# Reshaping a minibinder against the Thoeris protein ThsB

The target was a Thoeris protein ThsB TIR-like domain-containing protein from Bacillales, possibly a single domain of it: MGKKVFVSYKSEPEDTRYKNLLVAWSENDNGYFDIKFNDMSVGVSINSENANYIKSVIKNRIKESSVFLILVGKNTHNSDWCKWEIDKAVELGKKIVAVKINKSYTPPANLYGIGAEWAMSFTYDAIKKALDS

The starting design was an 80-residue minibinder: SREEREEKRLYQAILLVLKRYYRQVRSLVESGDKENIKRGKKIYKEHVLSFRELVEGLKNENYKRVLNAQIKKIKELVSN

Backbone model:
Amino acid sequence: MGKKVFVSYKSEPEDTRYKNLLVAWSENDNGYFDIKFNDMSVGVSINSENANYIKSVIKNRIKESSVFLILVGKNTHNSDWCKWEIDKAVELGKKIVAVKINKSYTPPANLYGIGAEWAMSFTYDAIKKALDS
Amino acid sequence: SREEREEKRLYQAILLVLKRYYRQVRSLVESGDKENIKRGKKIYKEHVLSFRELVEGLKNENYKRVLNAQIKKIKELVSN
Repeated sequence: MGKKVFVSYKSEPEDTRYKNLLVAWSENDNGYFDIKFNDMSVGVSINSENANYIKSVIKNRIKESSVFLILVGKNTHNSDWCKWEIDKAVELGKKIVAVKINKSYTPPANLYGIGAEWAMSFTYDAIKKALDS
Repeated sequence: SREEREEKRLYQAILLVLKRYYRQVRSLVESGDKENIKRGKKIYKEHVLSFRELVEGLKNENYKRVLNAQIKKIKELVSN
């Protein structure tokens, strides 16, 4: 009966590494959070014909979650998919948690002014605090 | 201390992820299929090796030793 967390991230090696660390922590916590994520959009343009199906799947996964968490990696600010997922989570009224993989990384512009809770570093305590706030 | 707890949690998460990659890469290599073997090598190169940076940043020498041994085990799966 943990928090259902949808994790948005750009599918680059660094960001994937941190997504996998999050999954590992969720599994070690015996159900404190139940993590879902999307890797169906890898190699698919958000404007392509195939994107409509992927969008519907992602929207449903976000809808089923209680928290939308975005990992802010080096190039996340330029990810059309991540920006679309943020907008969808806001539309669905989800709690937004933003986790900076590196303090110096620029977040997507649409993460500002939406009441997000921030973890300014990738640590268990900072992320848990943001999730629990 | 808080720093020691955070380091231990990071160590435990890295270890779990590397053990999962070990099982995945082993399964791909043991299939004997050329495309699966290429996938296993790609996982090692792109994902497993990327953990070296985090591992070398740890202060606990025992954590580094255990994690580097795990990376070596995966390297051995993809070496011919």

The site was mostly helical. The binder's first helix ran along target residues N20, A24, W25 and E27 and reached T123, Y124 and D125. Its second helix covered the target's T16, R17, Y18 and L21.

In each round, a script made a few swaps in the baseline, the best design so far. All structures were predicted, and every outcome came from comparing computed interfaces, with nothing measured.

## Round 1

The binder took three swaps: E to Y at position 6, Y to H at position 21 and L to W at position 54. The modelled interface deteriorated.

Binder E6 had hydrogen-bonded to the backbone of target Y124 and D125, binder Y21 had bonded to target N20, and binder L54 had rested on target R17 and Y18. The variant could not be placed reliably, leaving the cause open.

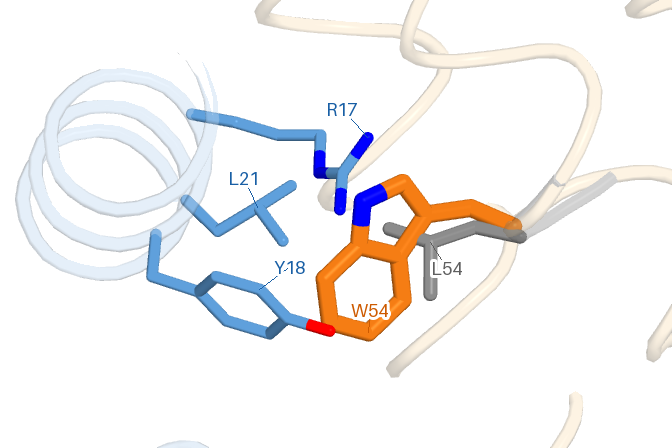
L to W at position 54, overlaid on the earlier pose near target R17, Y18 and L21, with the old side chain gray, the new one orange and target residues blue. Dashes in these pictures mark polar contacts in a single prediction; the description keeps to bonds found in a majority of the models.

## Round 2

R to V at position 9 came with L to W at position 54, and the modelled interface deteriorated sharply.

Binder R9 had touched target Y124 and shared a backbone hydrogen bond with target W25. No dependable pose emerged. Tryptophan may be too bulky at position 54, though it was never tried alone.

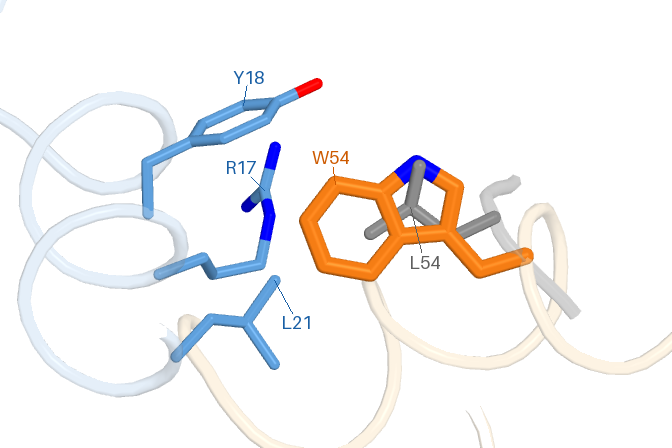
L to W at position 54, beside target R17, Y18 and L21.

## Round 3

Swapping L to R at position 10 and E to Q at position 46 made the modelled interface worse.

Binder L10 had only grazed target L21 and W25, whereas arginine hydrogen-bonded to the backbone of target F122. Position 46 stayed at the fringe of target P13. Elsewhere, binder S50 gained contact with target R17, while binder E6 lost its packing against target D125. The new bonding may not have repaid the cost of putting a charge among nonpolar residues.

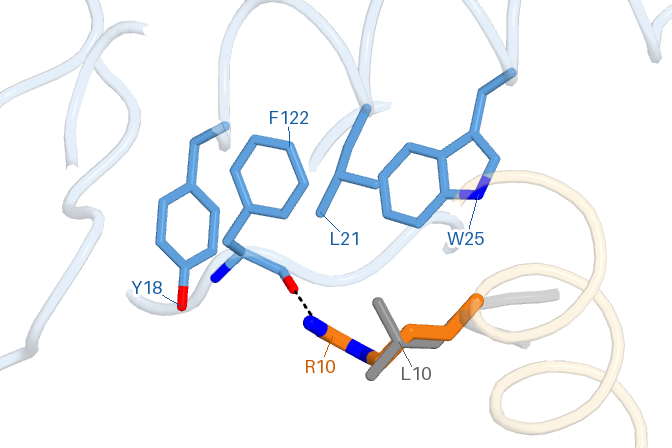
L to R at position 10, with target L21, W25 and F122.

## Round 4

This round combined A to Y at position 13, S to A at position 50 and L to F at position 54. The modelled interface became much worse.

The binder's small A13 had sat against target W25, where tyrosine might not fit. But both other swaps altered residues touching target R17, and the pose was too uncertain to separate their effects.

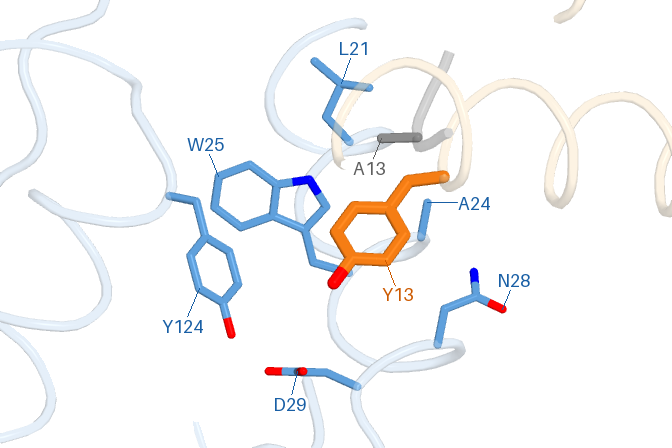
A to Y at position 13, among target L21, A24, W25 and Y124.

## Round 5

With R to Y at position 9 and F to Y at position 51, the modelled interface improved.

Binder Y9 kept arginine's contacts and added packing against target W25, as suits an aromatic ring. Binder Y51 stayed on target R17, trading contact with target L21 for a hydrogen bond to target N20, which phenylalanine's side chain cannot make. Either swap could have supplied the gain, and both entered the baseline.

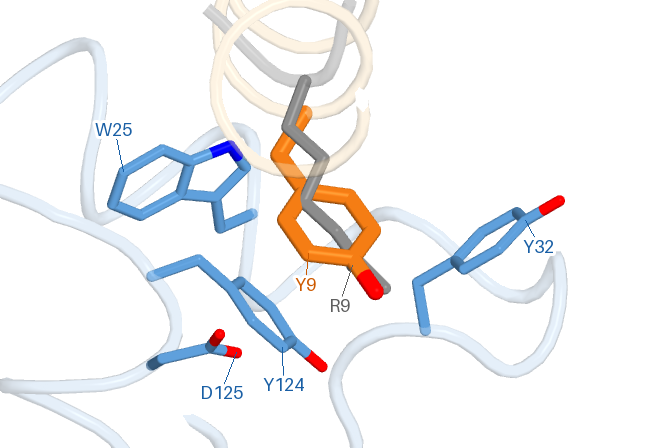
R to Y at position 9, near target W25, Y32 and Y124.

## Round 6

Next came Y to G at position 9 and Y to W at position 51. A steep decline in the modelled interface followed.

The prediction gave no trustworthy placement. Glycine removed the ring that had met target W25 and Y124, and it tends to destabilize helices. Tryptophan lacked the hydroxyl suited to target N20. Either loss might have mattered.

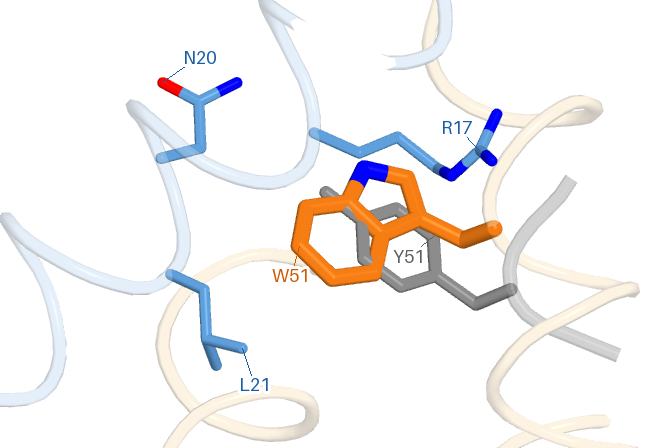
Y to W at position 51, with target R17, N20 and L21.

## Round 7

After S to D at position 50 and Y to Q at position 51, the modelled interface deteriorated.

Binder D50 formed a salt bridge with target R17, which serine had only brushed in this baseline. Binder Q51 still touched that arginine but lost the hydrogen bond to target N20. The new charge pair apparently could not replace what tyrosine offered.

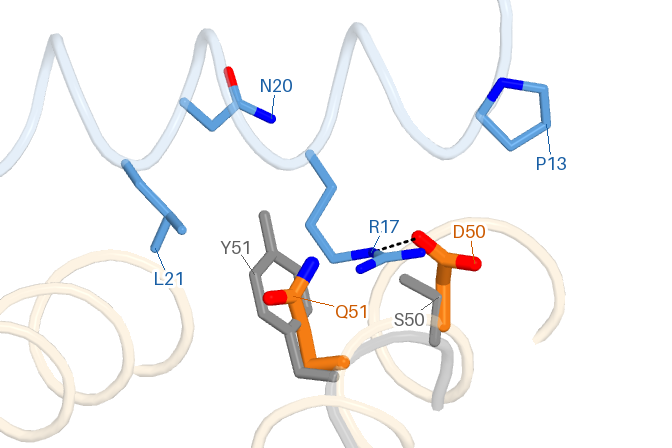
Y to Q at position 51 and S to D at position 50, around target R17 and N20.

## Round 8

The swaps were Y to I at position 9 and L to N at position 16. The modelled interface lost ground.

Isoleucine still lay against target W25 and Y124, but the backbone hydrogen bond disappeared. Binder N16 exchanged leucine's packing against target A24 for a hydrogen bond to target N28. Losing either the aromatic ring or that nonpolar cover could explain the result.

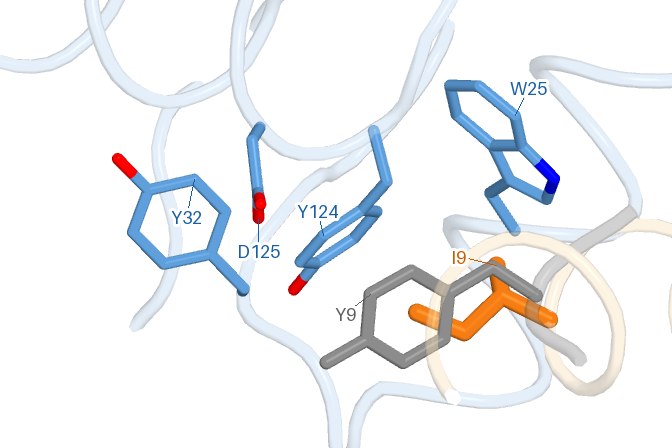
Y to I at position 9, beside target W25 and Y124.

## Round 9

L to I at position 10, I to E at position 14 and L to M at position 54 together weakened the modelled interface.

Binder I10 gained packing against target W25 and F122, and binder M54 reached beyond target R17 to Y18 and L21. These gains do not explain the decline. One possible cost was the charge of binder E14 at the edge of the target's nonpolar L21.

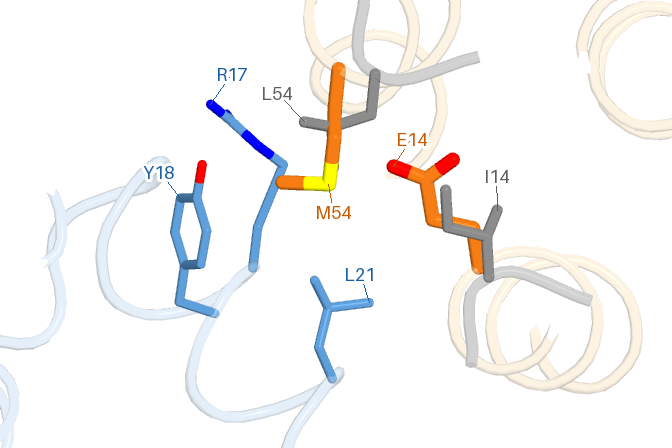
L to M at position 54 and I to E at position 14, with target R17, Y18 and L21.

## Round 10

E to A at position 6 and V to L at position 17 left the modelled interface essentially unchanged.

Alanine kept contact with target T123 and lost the hydrogen bonds to the target backbone, but also removed a negative charge beside target D125. Binder L17 spread from target N20 onto L21 and A24. Elsewhere, binder R5 met target D125 and binder L54 slipped off target R17. Gains and losses may have cancelled, and neither swap was kept.

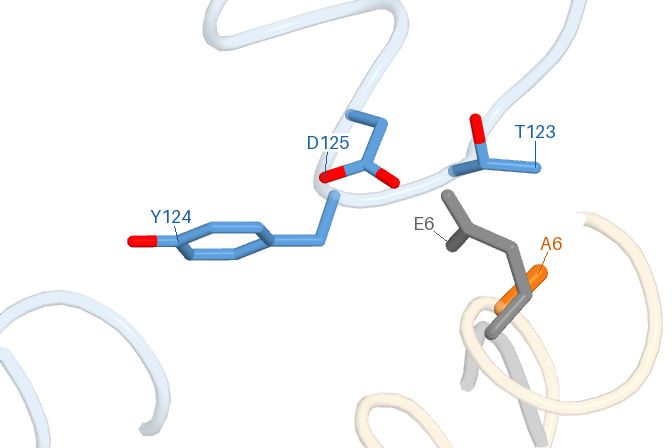
E to A at position 6, near target T123, Y124 and D125.

## Round 11

S to D at position 50 and Y to Q at position 51 returned, joined by L to K at position 54. The modelled interface deteriorated severely.

No reliable pose was found. Only the lysine distinguished this variant from round 7, so it accounted for the further decline in this setting. Binder L54 had leaned on target R17, which would plausibly repel another positive charge.

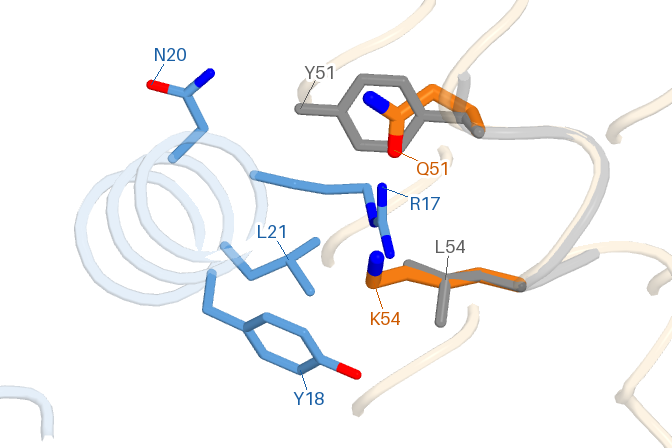
Y to Q at position 51 and L to K at position 54, overlaid on the earlier pose near target R17, Y18 and N20.

## Round 12

The second helix received H to Y at position 47 and S to L at position 50. The modelled interface improved greatly.

In the baseline, binder H47 had made no lasting target contact, but tyrosine settled against target P13 and T16. Binder L50 also met that proline and made a backbone hydrogen bond with target R17. Covering proline's nonpolar ring with larger side chains probably helped, although the credit cannot be divided. Both swaps were carried forward.

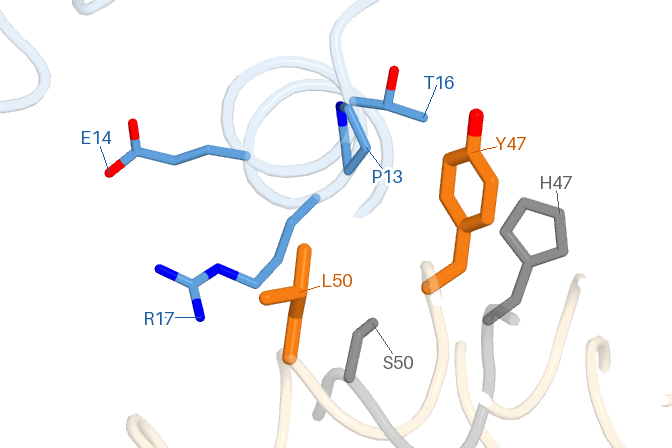
S to L at position 50 and H to Y at position 47, with target P13, T16 and R17.

## Round 13

This variant carried R to K at position 20, Q to K at position 24 and K to E at position 72. Its modelled interface was better.

Binder K20 preserved arginine's salt bridge with target E27, while positions 24 and 72 had no consistent contact before or after. The contacts offer no explanation for the gain. All three swaps joined the baseline.

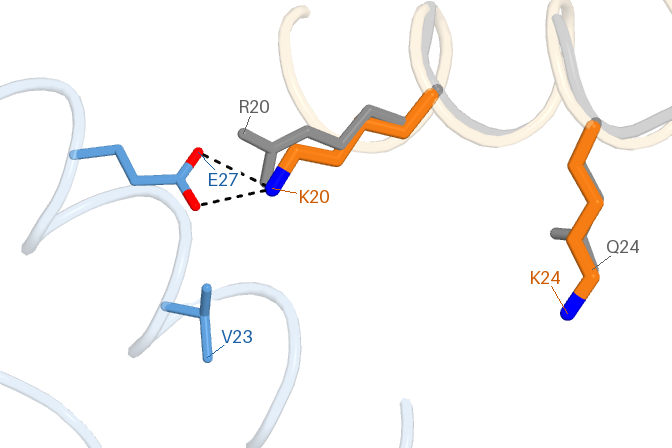
R to K at position 20 and Q to K at position 24, with target V23 and E27.

## Round 14

Y to R at position 9, G to A at position 40 and L to T at position 50 set the modelled interface back.

Binder R9 matched tyrosine's contacts with target W25 and Y124 in this baseline, and position 40 stayed out of the interface. Binder T50 kept the backbone bond with target R17 but let go of target P13, the most visible candidate for the decline.

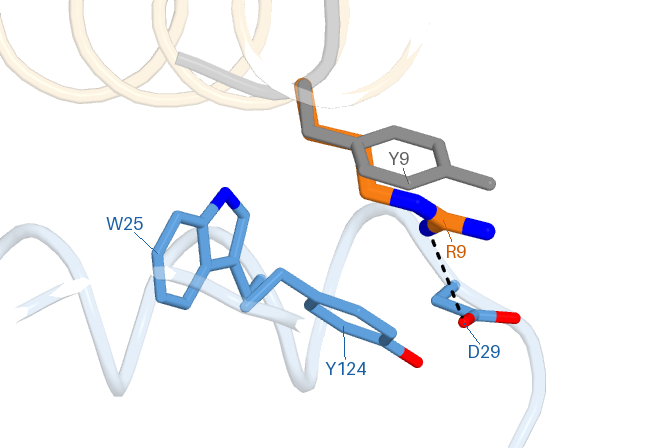
Y to R at position 9, near target W25, D29 and Y124.

## Round 15

With L to Y at position 10, L to A at position 16 and L to V at position 54, the modelled interface worsened dramatically.

Binder Y10 left target L21 for W25 and a hydrogen bond to the target's F122 backbone, while binder A13 picked up target L21. Binder V54 still met target R17, but binder A16 hardly reached target A24. Thinner packing there, or crowding at position 10, may have been responsible.

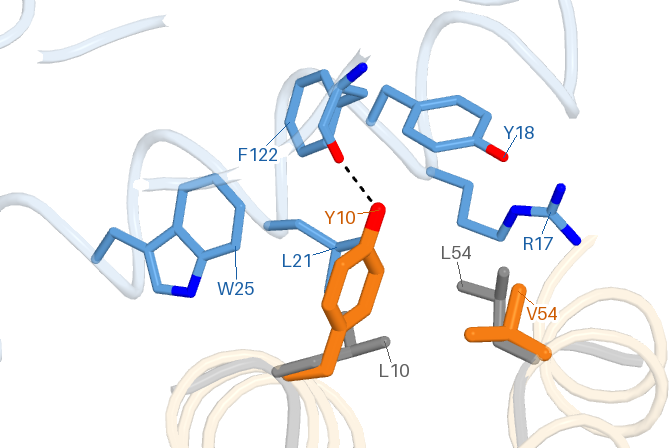
L to Y at position 10 and L to V at position 54, among target R17, L21, W25 and F122.

## Round 16

Pairing R to I at position 2 with Y to R at position 51 brought a large deterioration in the modelled interface.

Position 2 only skimmed target D125 either way. Binder R51 lost tyrosine's hold on target R17 and N20, perhaps through repulsion between the arginines. Binder Y47 also came off target P13 and T16, binder L10 left target L21, and binder E53 ended up near the similarly charged target E14.

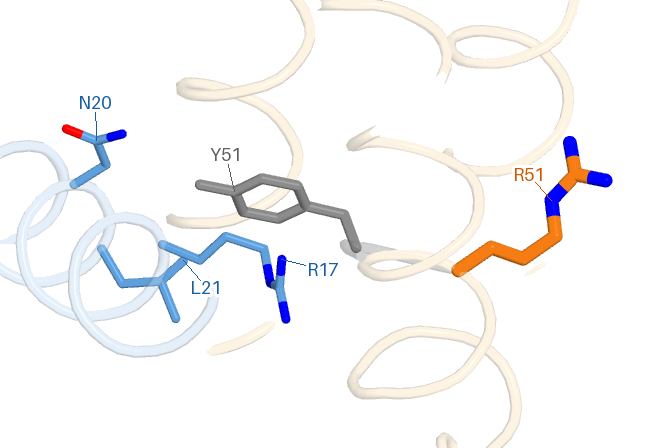
Y to R at position 51, beside target R17, N20 and L21.

## Round 17

The first helix took R to P at position 5 and V to A at position 17. The modelled interface fared far worse.

Binder R5 had formed a salt bridge with target D125, and binder V17 had rested against target N20. The variant's placement was uncertain. Proline may have disrupted the helix as well as removing the charge, while alanine offered less surface for packing.

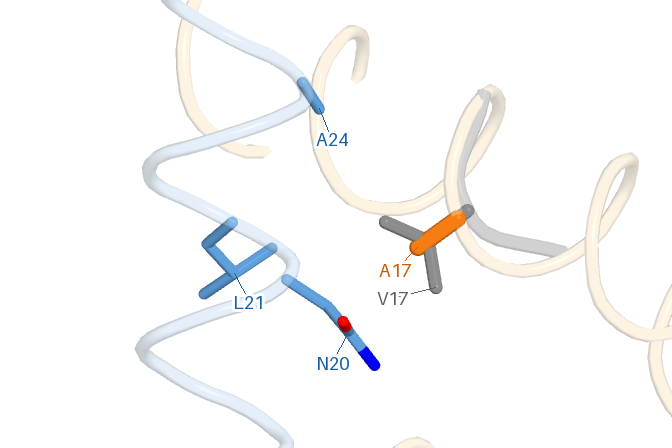
V to A at position 17, with target N20, L21 and A24.

## Round 18

L to T at position 50 was combined with L to A at position 67, and the modelled interface deteriorated.

Threonine engaged target R17 but again lost target P13, and binder L10 parted from target L21. The echo of round 14 suggests that covering the proline mattered. However, trimming binder L67, outside the interface on the third helix, might also have loosened the fold.

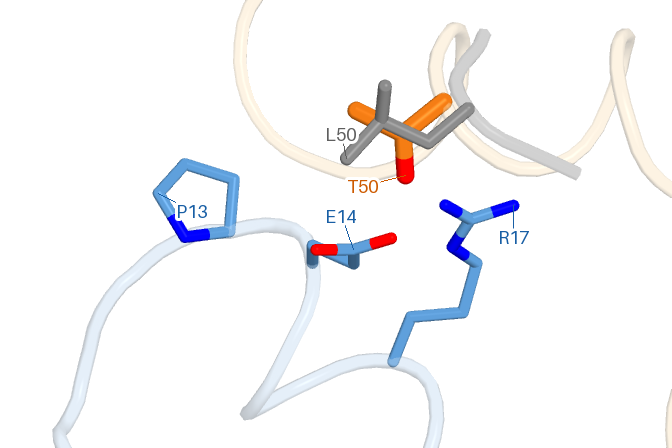
L to T at position 50, near target P13, E14 and R17.

## What this target wants from a binder

The best design came from round 13: SREEREEKYLYQAILLVLKKYYRKVRSLVESGDKENIKRGKKIYKEYVLLYRELVEGLKNENYKRVLNAQIEKIKELVSN

It kept R to Y at position 9, R to K at position 20, Q to K at position 24, H to Y at position 47, S to L at position 50, F to Y at position 51 and K to E at position 72. Its interface was confidently predicted and far better than the starting model's.

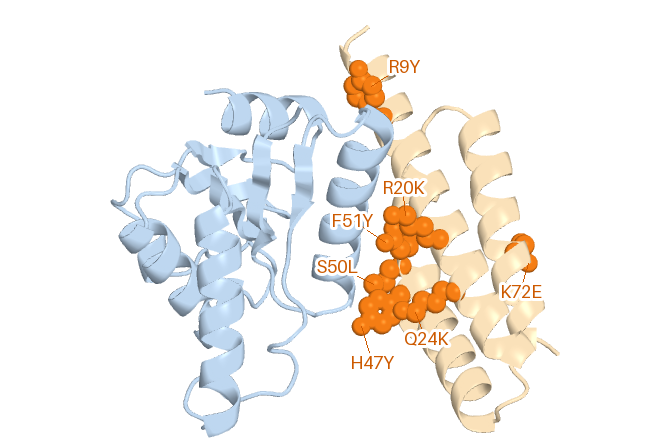
The whole final complex, with the target pale blue, the binder pale orange and side chains that differ from the start as orange spheres.

On the binder's second helix, the predictions favor Y47 and L50 covering target P13, the pair behind the largest gain. They also favor tyrosine at position 51, whose ring and hydroxyl suit target R17 and N20. The binder's unchanged L54 lay against that arginine, and its E53 formed a salt bridge with it in the final model.

On the first helix, they favor tyrosine at position 9 near target W25 and Y124, a small residue at 13, and aliphatic side chains at 10, 16 and 17 over target L21, A24 and N20. Polar contacts completed the surface: binder R5 and K20 paired with target D125 and E27, and binder Y21 bonded to target N20. Binder E6 was replaceable, at least alongside leucine at 17.

The predictions argue against positive charges at binder positions 51 and 54 beside target R17. More tentatively, because swaps came in groups, they disfavor bulky rings at 10, 13 and 54, and glycine or proline in the first helix. A new hydrogen bond or salt bridge was no guarantee of a better modelled interface.